Student: The target is an RNA methyltransferase from Janibacter: MAYDEVLARRIRQLLADQPGTTERAMFGGLGFMVEGHLAVAAGSRGALMVRADETDGAHPLLAPMQMRGRTMSGWYETAAGAEIADDVLAELVEMALRRVATLPPKG

The starting antibody Fv is: VH: QVQLVQSGAEVKKPGASVKVSCKASGYTFTTGYMNWMRQAPGQGLEWMGWIRLLNSRTTYADKFQGRVTFTLDTSISTAYMELSRLRSDDTAVYYCARAGLTLKDEDRVKWGQGTLVTVSS VL: DVVMTQSPLSLPVTLGQPASISCRSSQSLPESEGNLGLHWYLQKPGQSPQLLIYLVSERNWGVPDRFSGSGSGTDFTLKISRVEAEDVGVYYCMQRHGSGLTFGQGTKLEIK

Modelled complex:
Amino acid sequence: MAYDEVLARRIRQLLADQPGTTERAMFGGLGFMVEGHLAVAAGSRGALMVRADETDGAHPLLAPMQMRGRTMSGWYETAAGAEIADDVLAELVEMALRRVATLPPKG
Amino acid sequence: QVQLVQSGAEVKKPGASVKVSCKASGYTFTTGYMNWMRQAPGQGLEWMGWIRLLNSRTTYADKFQGRVTFTLDTSISTAYMELSRLRSDDTAVYYCARAGLTLKDEDRVKWGQGTLVTVSS
Amino acid sequence: DVVMTQSPLSLPVTLGQPASISCRSSQSLPESEGNLGLHWYLQKPGQSPQLLIYLVSERNWGVPDRFSGSGSGTDFTLKISRVEAEDVGVYYCMQRHGSGLTFGQGTKLEIK
């Protein structure tokens, strides 16, 4: 498995009643799609990837996501191995839902 | 602690419209969505659609497309369902139901008490 | 459109005996670990529906462990290991999918 299954189950439980939610395997993770947009992903060792606006992305547990030395605008991640309390995880997932809600549905 | 309280029963004639309200208390009207269902006398549950609380985006079940409108008044934490061009087979108990974004299962899904709408000549 | 078909529609059960309710979807639900969008509700006489099982097999808060859910693909099952008097009511499966959700027809459980 390339992702933290416990984290994925926790995200799945949060999103159980969210309309238009699907899952998609990704390199190094399991992505959660909301209305066709990637919102959050469960990585290895408890790493969470979060789509968020700049204000939400300033959250103390988040850092800008890097890919091949470039900052991925609009994407943030927790430190690998970080423990995320249930209420904090819900808060981080909510950030992603707020961000995705500003986008037109893709299907 | 979390409650959904619906407006009272209504009697309507064919061709009229009805607007049912669903007021939330015990939390802010910020995340999640409001579902609307109905249940005709002696029959099963039927989903009518939902409205996303954050942005008012709606999805209507095909059967009701063109006849139903969902709206929100977030200042009073209230959702509305309006069904137009009523027919006698629209006689039913109408329910609102909300799922929250939570890992505390006790708050996961709440249903209103139901609103009986009777359509008769 | 997804159609959910329940079986049986009427289920008389002797108190203390097991019960099983089947739910079949007209389309294969997306399979990933725990993300099938299939839920079970109970509507007791005179009450609003209440959630019993979500995501195929997860018990909601306060639901006794004599209730269990299982299934994959198009076939899902709710089991009650020992029926009690408080279990009387109509059971609905509900499948959440991309553009909406669909209830089964309901299964009325009664004590014989």

All structures and binding effects here come from computational prediction, not from experiments.

Numbering each chain sequentially, what do heavy-chain p.Thr31Val and light-chain p.Arg96Asn do?

Tutor: Heavy-chain Thr31 rests against target Glu94, and light-chain Arg96 against target Asp17. Predicted affinity is about unchanged, so the starting design remains the reference, our best so far. Val31 adds contact with target Leu97 and Asn96 hydrogen-bonds to the target's Ala16 backbone, while light-chain His39 loses its bond to target Asp17. Gains and losses may cancel.

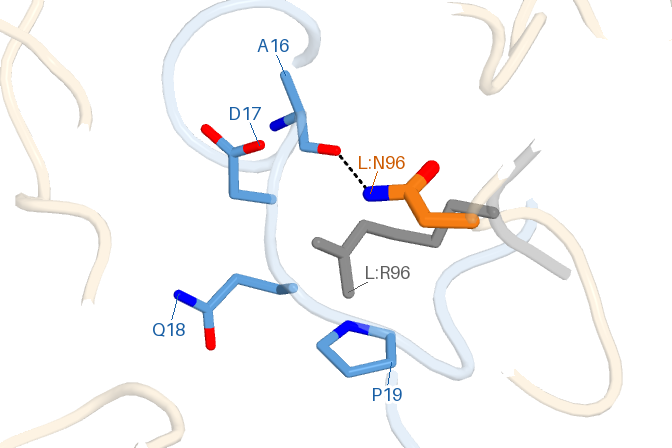
Light-chain p.Arg96Asn near target Ala16 and Asp17, with the old side chain gray, the new one orange and target residues blue. The close-ups each come from a single predicted structure, whose polar contacts are dashed; the text counts only contacts that most of the models share.

Student: What about heavy-chain p.Leu103His?

Tutor: This CDR-H3 leucine lies against target Arg10, Gln13, Leu14 and Asp86. The substitution is predicted to weaken binding greatly and is dropped. The mutant cannot be placed reliably on the target, so I can only infer that a polar ring suits the surface around target Leu14 poorly.

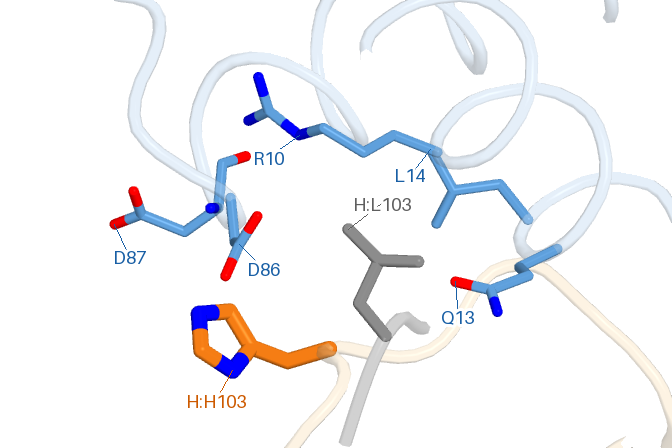
Heavy-chain p.Leu103His with target Arg10, Gln13, Leu14 and Asp86.

Student: And heavy-chain p.Arg108Tyr?

Tutor: Arg108, also in CDR-H3, hydrogen-bonds to the target's Gln13 backbone. Predicted affinity is far lower, so arginine stays. There is no dependable model of this complex, but a rigid tyrosine probably cannot reproduce the bond made by arginine's long, flexible side chain.

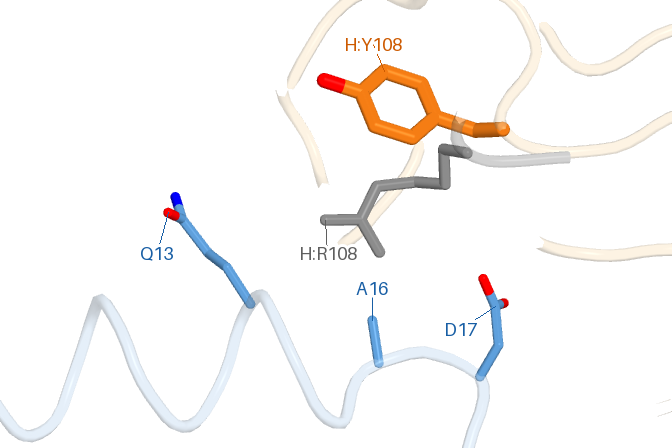
Heavy-chain p.Arg108Tyr with target Gln13, Ala16 and Asp17.

Student: How does heavy-chain p.Leu103Phe fare?

Tutor: It replaces the same leucine beside target Arg10, Gln13, Leu14 and Asp86. This mutant is predicted to strengthen binding and becomes the reference. Phe103 trades target Gln13 for Leu89, while heavy-chain Tyr33 and light-chain Arg96 gain hydrogen bonds to the target backbone at Pro19 and Thr21, respectively. In this setting, a larger nonpolar side chain may bridge the helices better.

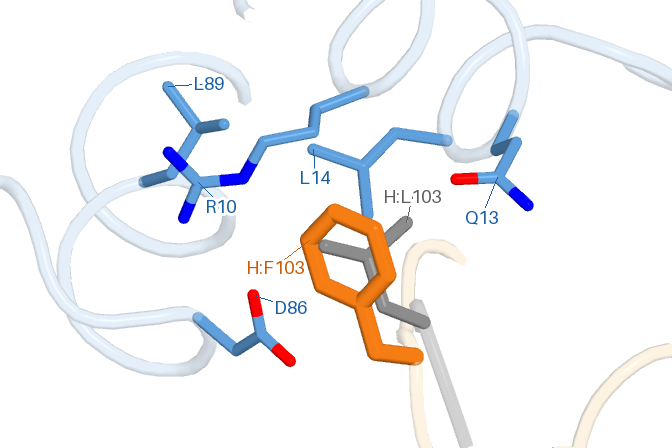
Heavy-chain p.Leu103Phe with target Arg10, Leu14, Asp86 and Leu89.

Student: What happens with heavy-chain p.Glu106Lys plus light-chain p.Ser99Leu?

Tutor: Heavy-chain Glu106 has no lasting target contact, and light-chain Ser99, in CDR-L3, only grazes target Pro19 and Gly20. The pair is predicted to boost binding, and both are kept. Lys106 finds no steady partner either, Leu99 additionally brushes target Glu35, and heavy-chain Tyr33 loses its bond to target Pro19. These contacts do not explain the gain or show which substitution supplies it.

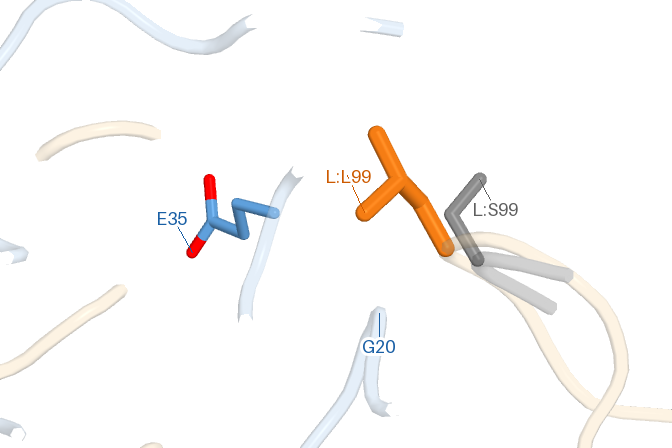
Light-chain p.Ser99Leu with target Gly20 and Glu35.

Student: What does heavy-chain p.Val109Asp do?

Tutor: This CDR-H3 valine just brushes target Asp17. Predicted affinity is lower, so the reference stands. Asp109 makes no persistent contact, and light-chain Arg96 loses its bond to the target's Thr21 backbone. A negative charge near target Asp17 may be repelled.

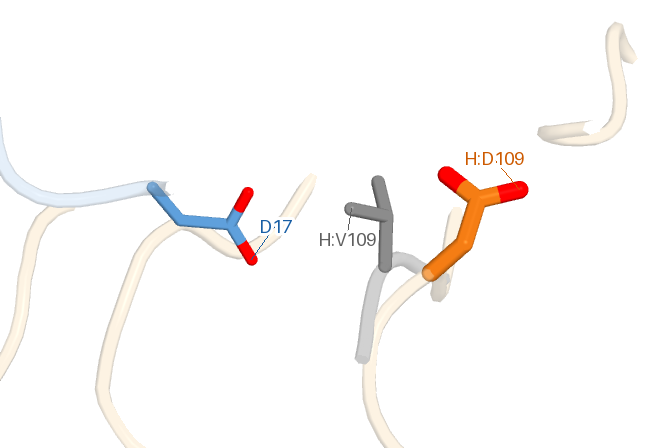
Heavy-chain p.Val109Asp with target Asp17.

Student: And heavy-chain p.Leu101Trp?

Tutor: Leu101 of CDR-H3 nestles among target Leu14, Gln18, Val93, Glu94 and Leu97. Tryptophan is predicted to diminish binding and is not kept. It touches only target Leu14 and Ala90, and heavy-chain Thr31, Leu54 and Phe103 each lose an interaction. The ring is probably too bulky for this hydrophobic patch and displaces its neighbours.

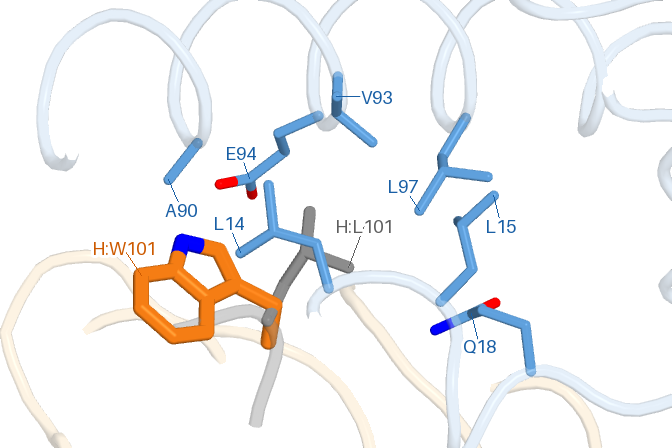
Heavy-chain p.Leu101Trp with target Leu14, Ala90, Val93 and Leu97.

Student: What about p.Tyr33Val and p.Asn55Ile, both heavy-chain?

Tutor: Tyr33, in CDR-H1, lies on target Pro19 and hydrogen-bonds to target Glu35. Asn55, in CDR-H2, bonds to the target's Ala101 backbone. Predicted affinity hardly moves, and neither substitution is retained. Val33 still meets Pro19 and Ile55 leans on Ala101. Heavy-chain Arg57 gains bonds to the target backbone, perhaps offsetting the lost hydrogen bonds and reduced packing by heavy-chain Leu54 and Leu101.

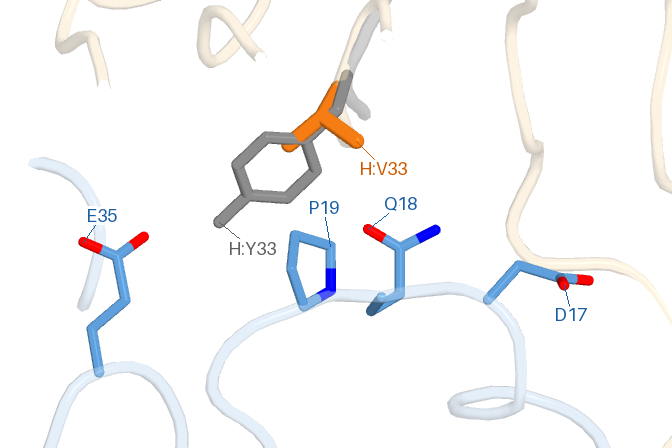
Heavy-chain p.Tyr33Val with target Gln18, Pro19 and Glu35.

Student: How about heavy-chain p.Asn55Asp with light-chain p.Gly37Met?

Tutor: Heavy-chain Asn55 has that bond to target Ala101, while light-chain Gly37, in CDR-L1, has no stable partner. Predicted affinity is much higher, making this the reference. Asp55 only skims Ala101, but Met37 settles against target Ala16 and Thr21. Heavy-chain Tyr33 and light-chain Arg96 and Leu99 gain contacts along target Asp17 to Pro19, although some heavy-chain contacts with target Glu35 and Arg98 disappear. Methionine plausibly fills empty space beside the target loop, but its effect is not separated from the aspartate's.

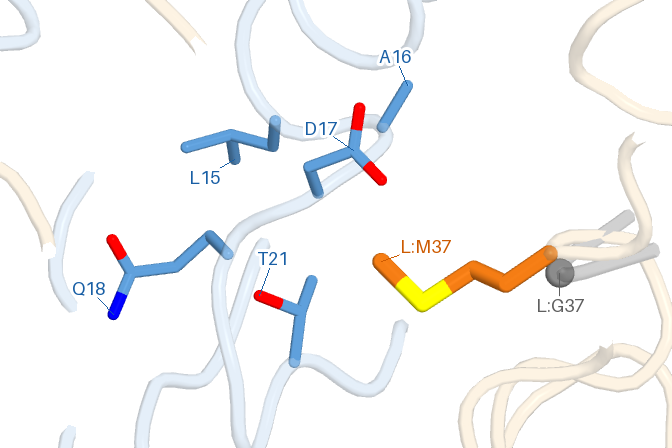
Light-chain p.Gly37Met with target Ala16, Gln18 and Thr21.

Student: And heavy-chain p.Asp55Phe with light-chain p.Met37Arg?

Tutor: Heavy-chain Asp55 skims target Ala101, and light-chain Met37 covers target Ala16 and Thr21. The pair is predicted to weaken binding and is set aside. Phe55 contacts target Ala101 and Thr102, and Arg37 bonds to the target backbone at Leu15, Ala16 and Gln18. Despite these and other gains, heavy-chain Thr31 loses target Glu94 and heavy-chain Leu101 loses target Leu14. Those helix contacts may matter more than the new ones.

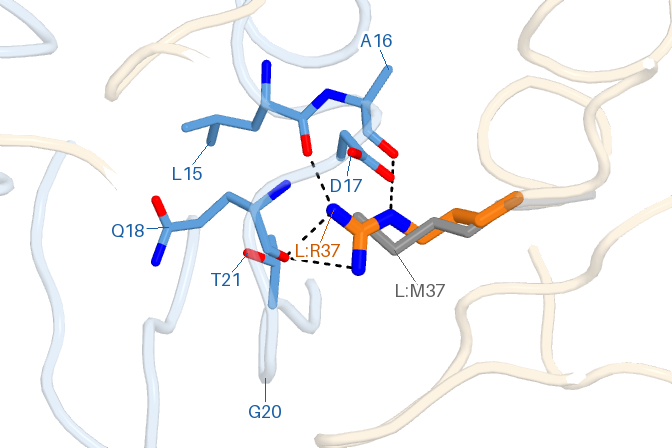
Light-chain p.Met37Arg with target Leu15, Ala16, Gln18 and Thr21.

Student: What does light-chain p.Glu33Asp change?

Tutor: This CDR-L1 glutamate touches target Thr22. Predicted affinity is similar, so the reference holds. Aspartate keeps both the contact and the charge, suggesting that the extra length matters little.

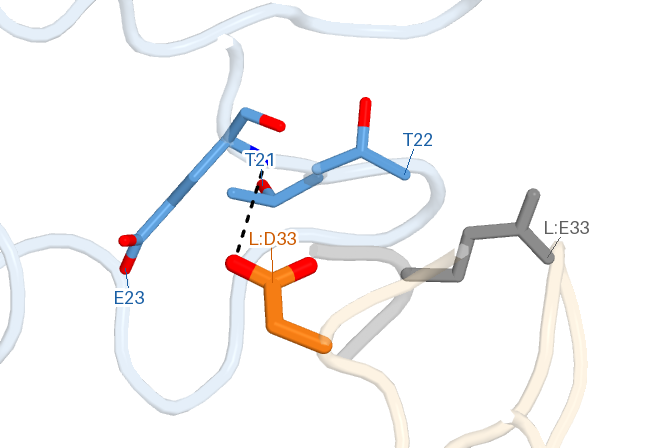
Light-chain p.Glu33Asp with target Thr21, Thr22 and Glu23.

Student: What of p.Ser32Tyr and p.Arg96Lys, both light-chain?

Tutor: Ser32 shares a backbone-to-backbone hydrogen bond with target Glu23. Arg96 bonds to the target's Asp17 backbone and lies against Asp17 and Pro19. The mutant is predicted to diminish binding sharply and is discarded. Tyr32 merely grazes target Thr22 to Arg24, and Lys96 retains only its packing against Asp17, though heavy-chain Arg108 gains a salt bridge there. Tyrosine may disrupt the backbone pairing. The earlier tolerance of Asn96 points that way, but neither substitution is isolated.

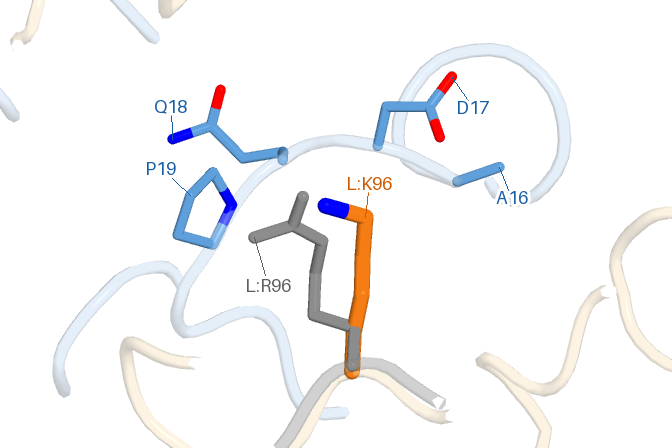
Light-chain p.Arg96Lys with target Asp17 and Pro19.

Student: And the reversal, light-chain p.Leu99Ser?

Tutor: Leu99 now sits against target Pro19 and Glu35. With serine, predicted affinity is lower, so leucine stays. Ser99 makes only glancing contact with target Pro19 and Gly20. This single substitution shows that leucine contributes here, probably by covering the proline ring.

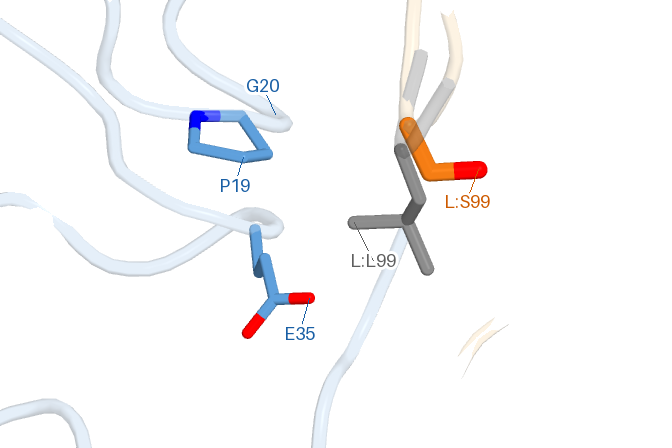
Light-chain p.Leu99Ser with target Pro19, Gly20 and Glu35.

Student: How does heavy-chain p.Trp50Ile do?

Tutor: Trp50, in CDR-H2, also rests on target Pro19. The substitution is predicted to weaken binding severely and is rejected. Ile50 still reaches Pro19, but heavy-chain contacts shift: Thr31 loses target Glu94 and Tyr33 its bond to target Gln18, while others form at target Glu35 and Ala101. The broad aromatic ring may set how the antibody sits on the proline.

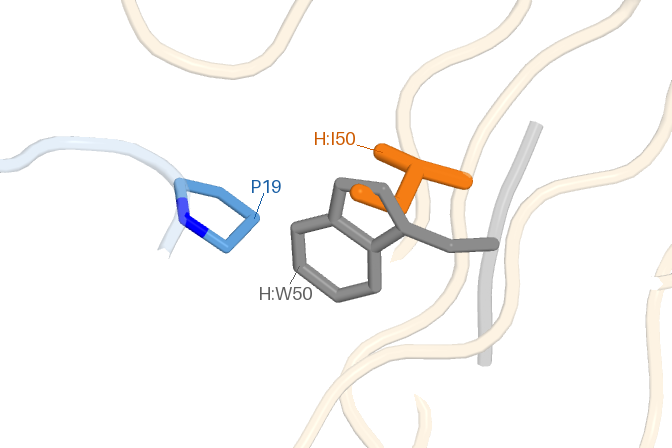
Heavy-chain p.Trp50Ile with target Pro19.

Student: What about going back with heavy-chain p.Phe103Leu?

Tutor: Phe103 contacts target Arg10, Leu14, Asp86 and Leu89. Predicted affinity is roughly the same, and the reference keeps phenylalanine. Leucine holds only Leu14 and Asp86, while light-chain Glu58 gains a bond to target Gln13 and light-chain Glu33 loses target Thr22. Phenylalanine's earlier advantage seems to depend on the rest of the interface.

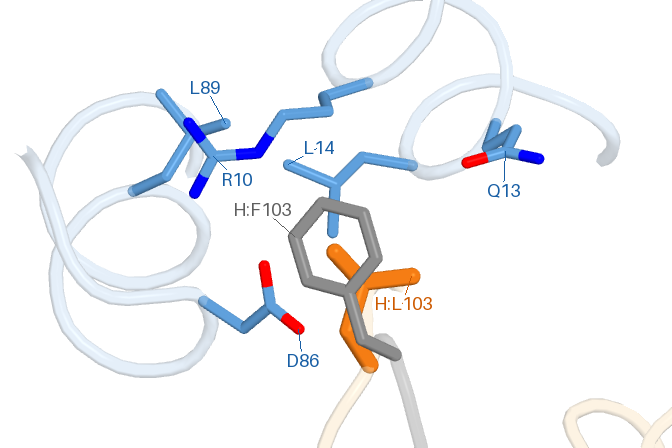
Heavy-chain p.Phe103Leu with target Arg10, Leu14, Asp86 and Leu89.

Student: And light-chain p.Leu55Ile?

Tutor: This CDR-L2 leucine lies along target Arg12, Gln13 and Ala16. Binding is predicted to stay about level, so the reference is unchanged. Isoleucine meets the same residues, and light-chain Glu58 again bonds to target Gln13. Similar size and hydrophobicity apparently suffice.

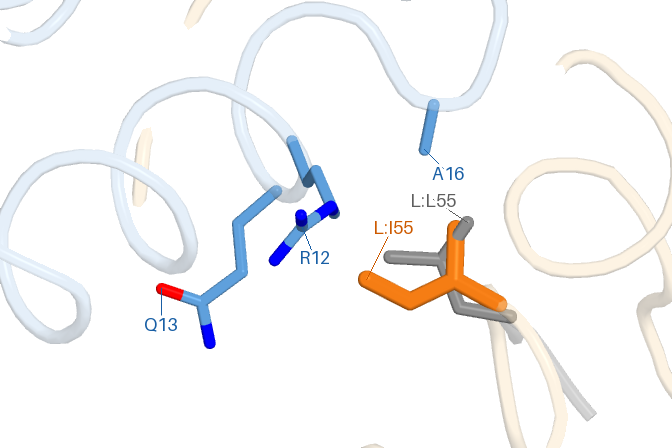
Light-chain p.Leu55Ile with target Arg12, Gln13 and Ala16.

Student: What do heavy-chain p.Tyr33Leu and p.Leu101Ala do together?

Tutor: Tyr33 hydrogen-bonds to target Gln18 and presses against it and Pro19. Leu101 sits among target Leu14, Val93, Glu94 and Leu97. Predicted affinity is far lower, and neither is kept. Leu33 retains only Pro19, Ala101 has no sustained contact, and heavy-chain Phe103 loses most of its packing. Alanine probably leaves the hydrophobic patch uncovered, though losing the tyrosine may contribute.

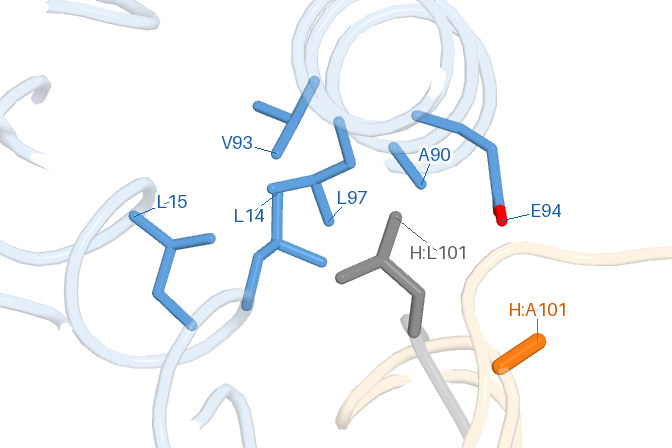
Heavy-chain p.Leu101Ala with target Leu14, Val93, Glu94 and Leu97.

Student: Which design is best overall?

Tutor: The one carrying heavy-chain p.Asn55Asp, p.Leu103Phe and p.Glu106Lys with light-chain p.Gly37Met and p.Ser99Leu. Its predicted affinity is far higher than the starting design's, and its interface is modelled with confidence. Its sequence is: VH: QVQLVQSGAEVKKPGASVKVSCKASGYTFTTGYMNWMRQAPGQGLEWMGWIRLLDSRTTYADKFQGRVTFTLDTSISTAYMELSRLRSDDTAVYYCARAGLTFKDKDRVKWGQGTLVTVSS VL: DVVMTQSPLSLPVTLGQPASISCRSSQSLPESEGNLMLHWYLQKPGQSPQLLIYLVSERNWGVPDRFSGSGSGTDFTLKISRVEAEDVGVYYCMQRHGLGLTFGQGTKLEIK

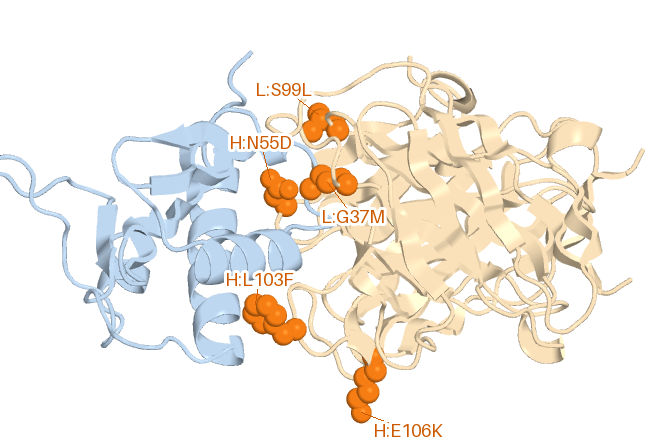
The whole final complex, with the target pale blue, the antibody pale orange and side chains that differ from the start as orange spheres.

Student: So what does this target want from a binder?

Tutor: On the target's helices, the predictions favor nonpolar side chains of suitable size: leucine at heavy-chain 101, phenylalanine or leucine at heavy-chain 103, and leucine or isoleucine at light-chain 55. Along the target's Ala16 to Thr21 loop, they favor heavy-chain Trp50 and light-chain Leu99 around the proline, and light-chain Met37, whose benefit is seen only together with heavy-chain Asp55. They also favor preserving the hydrogen bonds to the target backbone from heavy-chain Arg108 and probably light-chain Ser32.

The heavy-chain choices they disfavor are tryptophan and probably alanine at 101, histidine at 103, tyrosine at 108, isoleucine at 50, and aspartate at 109, near target Asp17. Extra contacts alone do not ensure higher predicted affinity, especially when the packing on the helices loosens.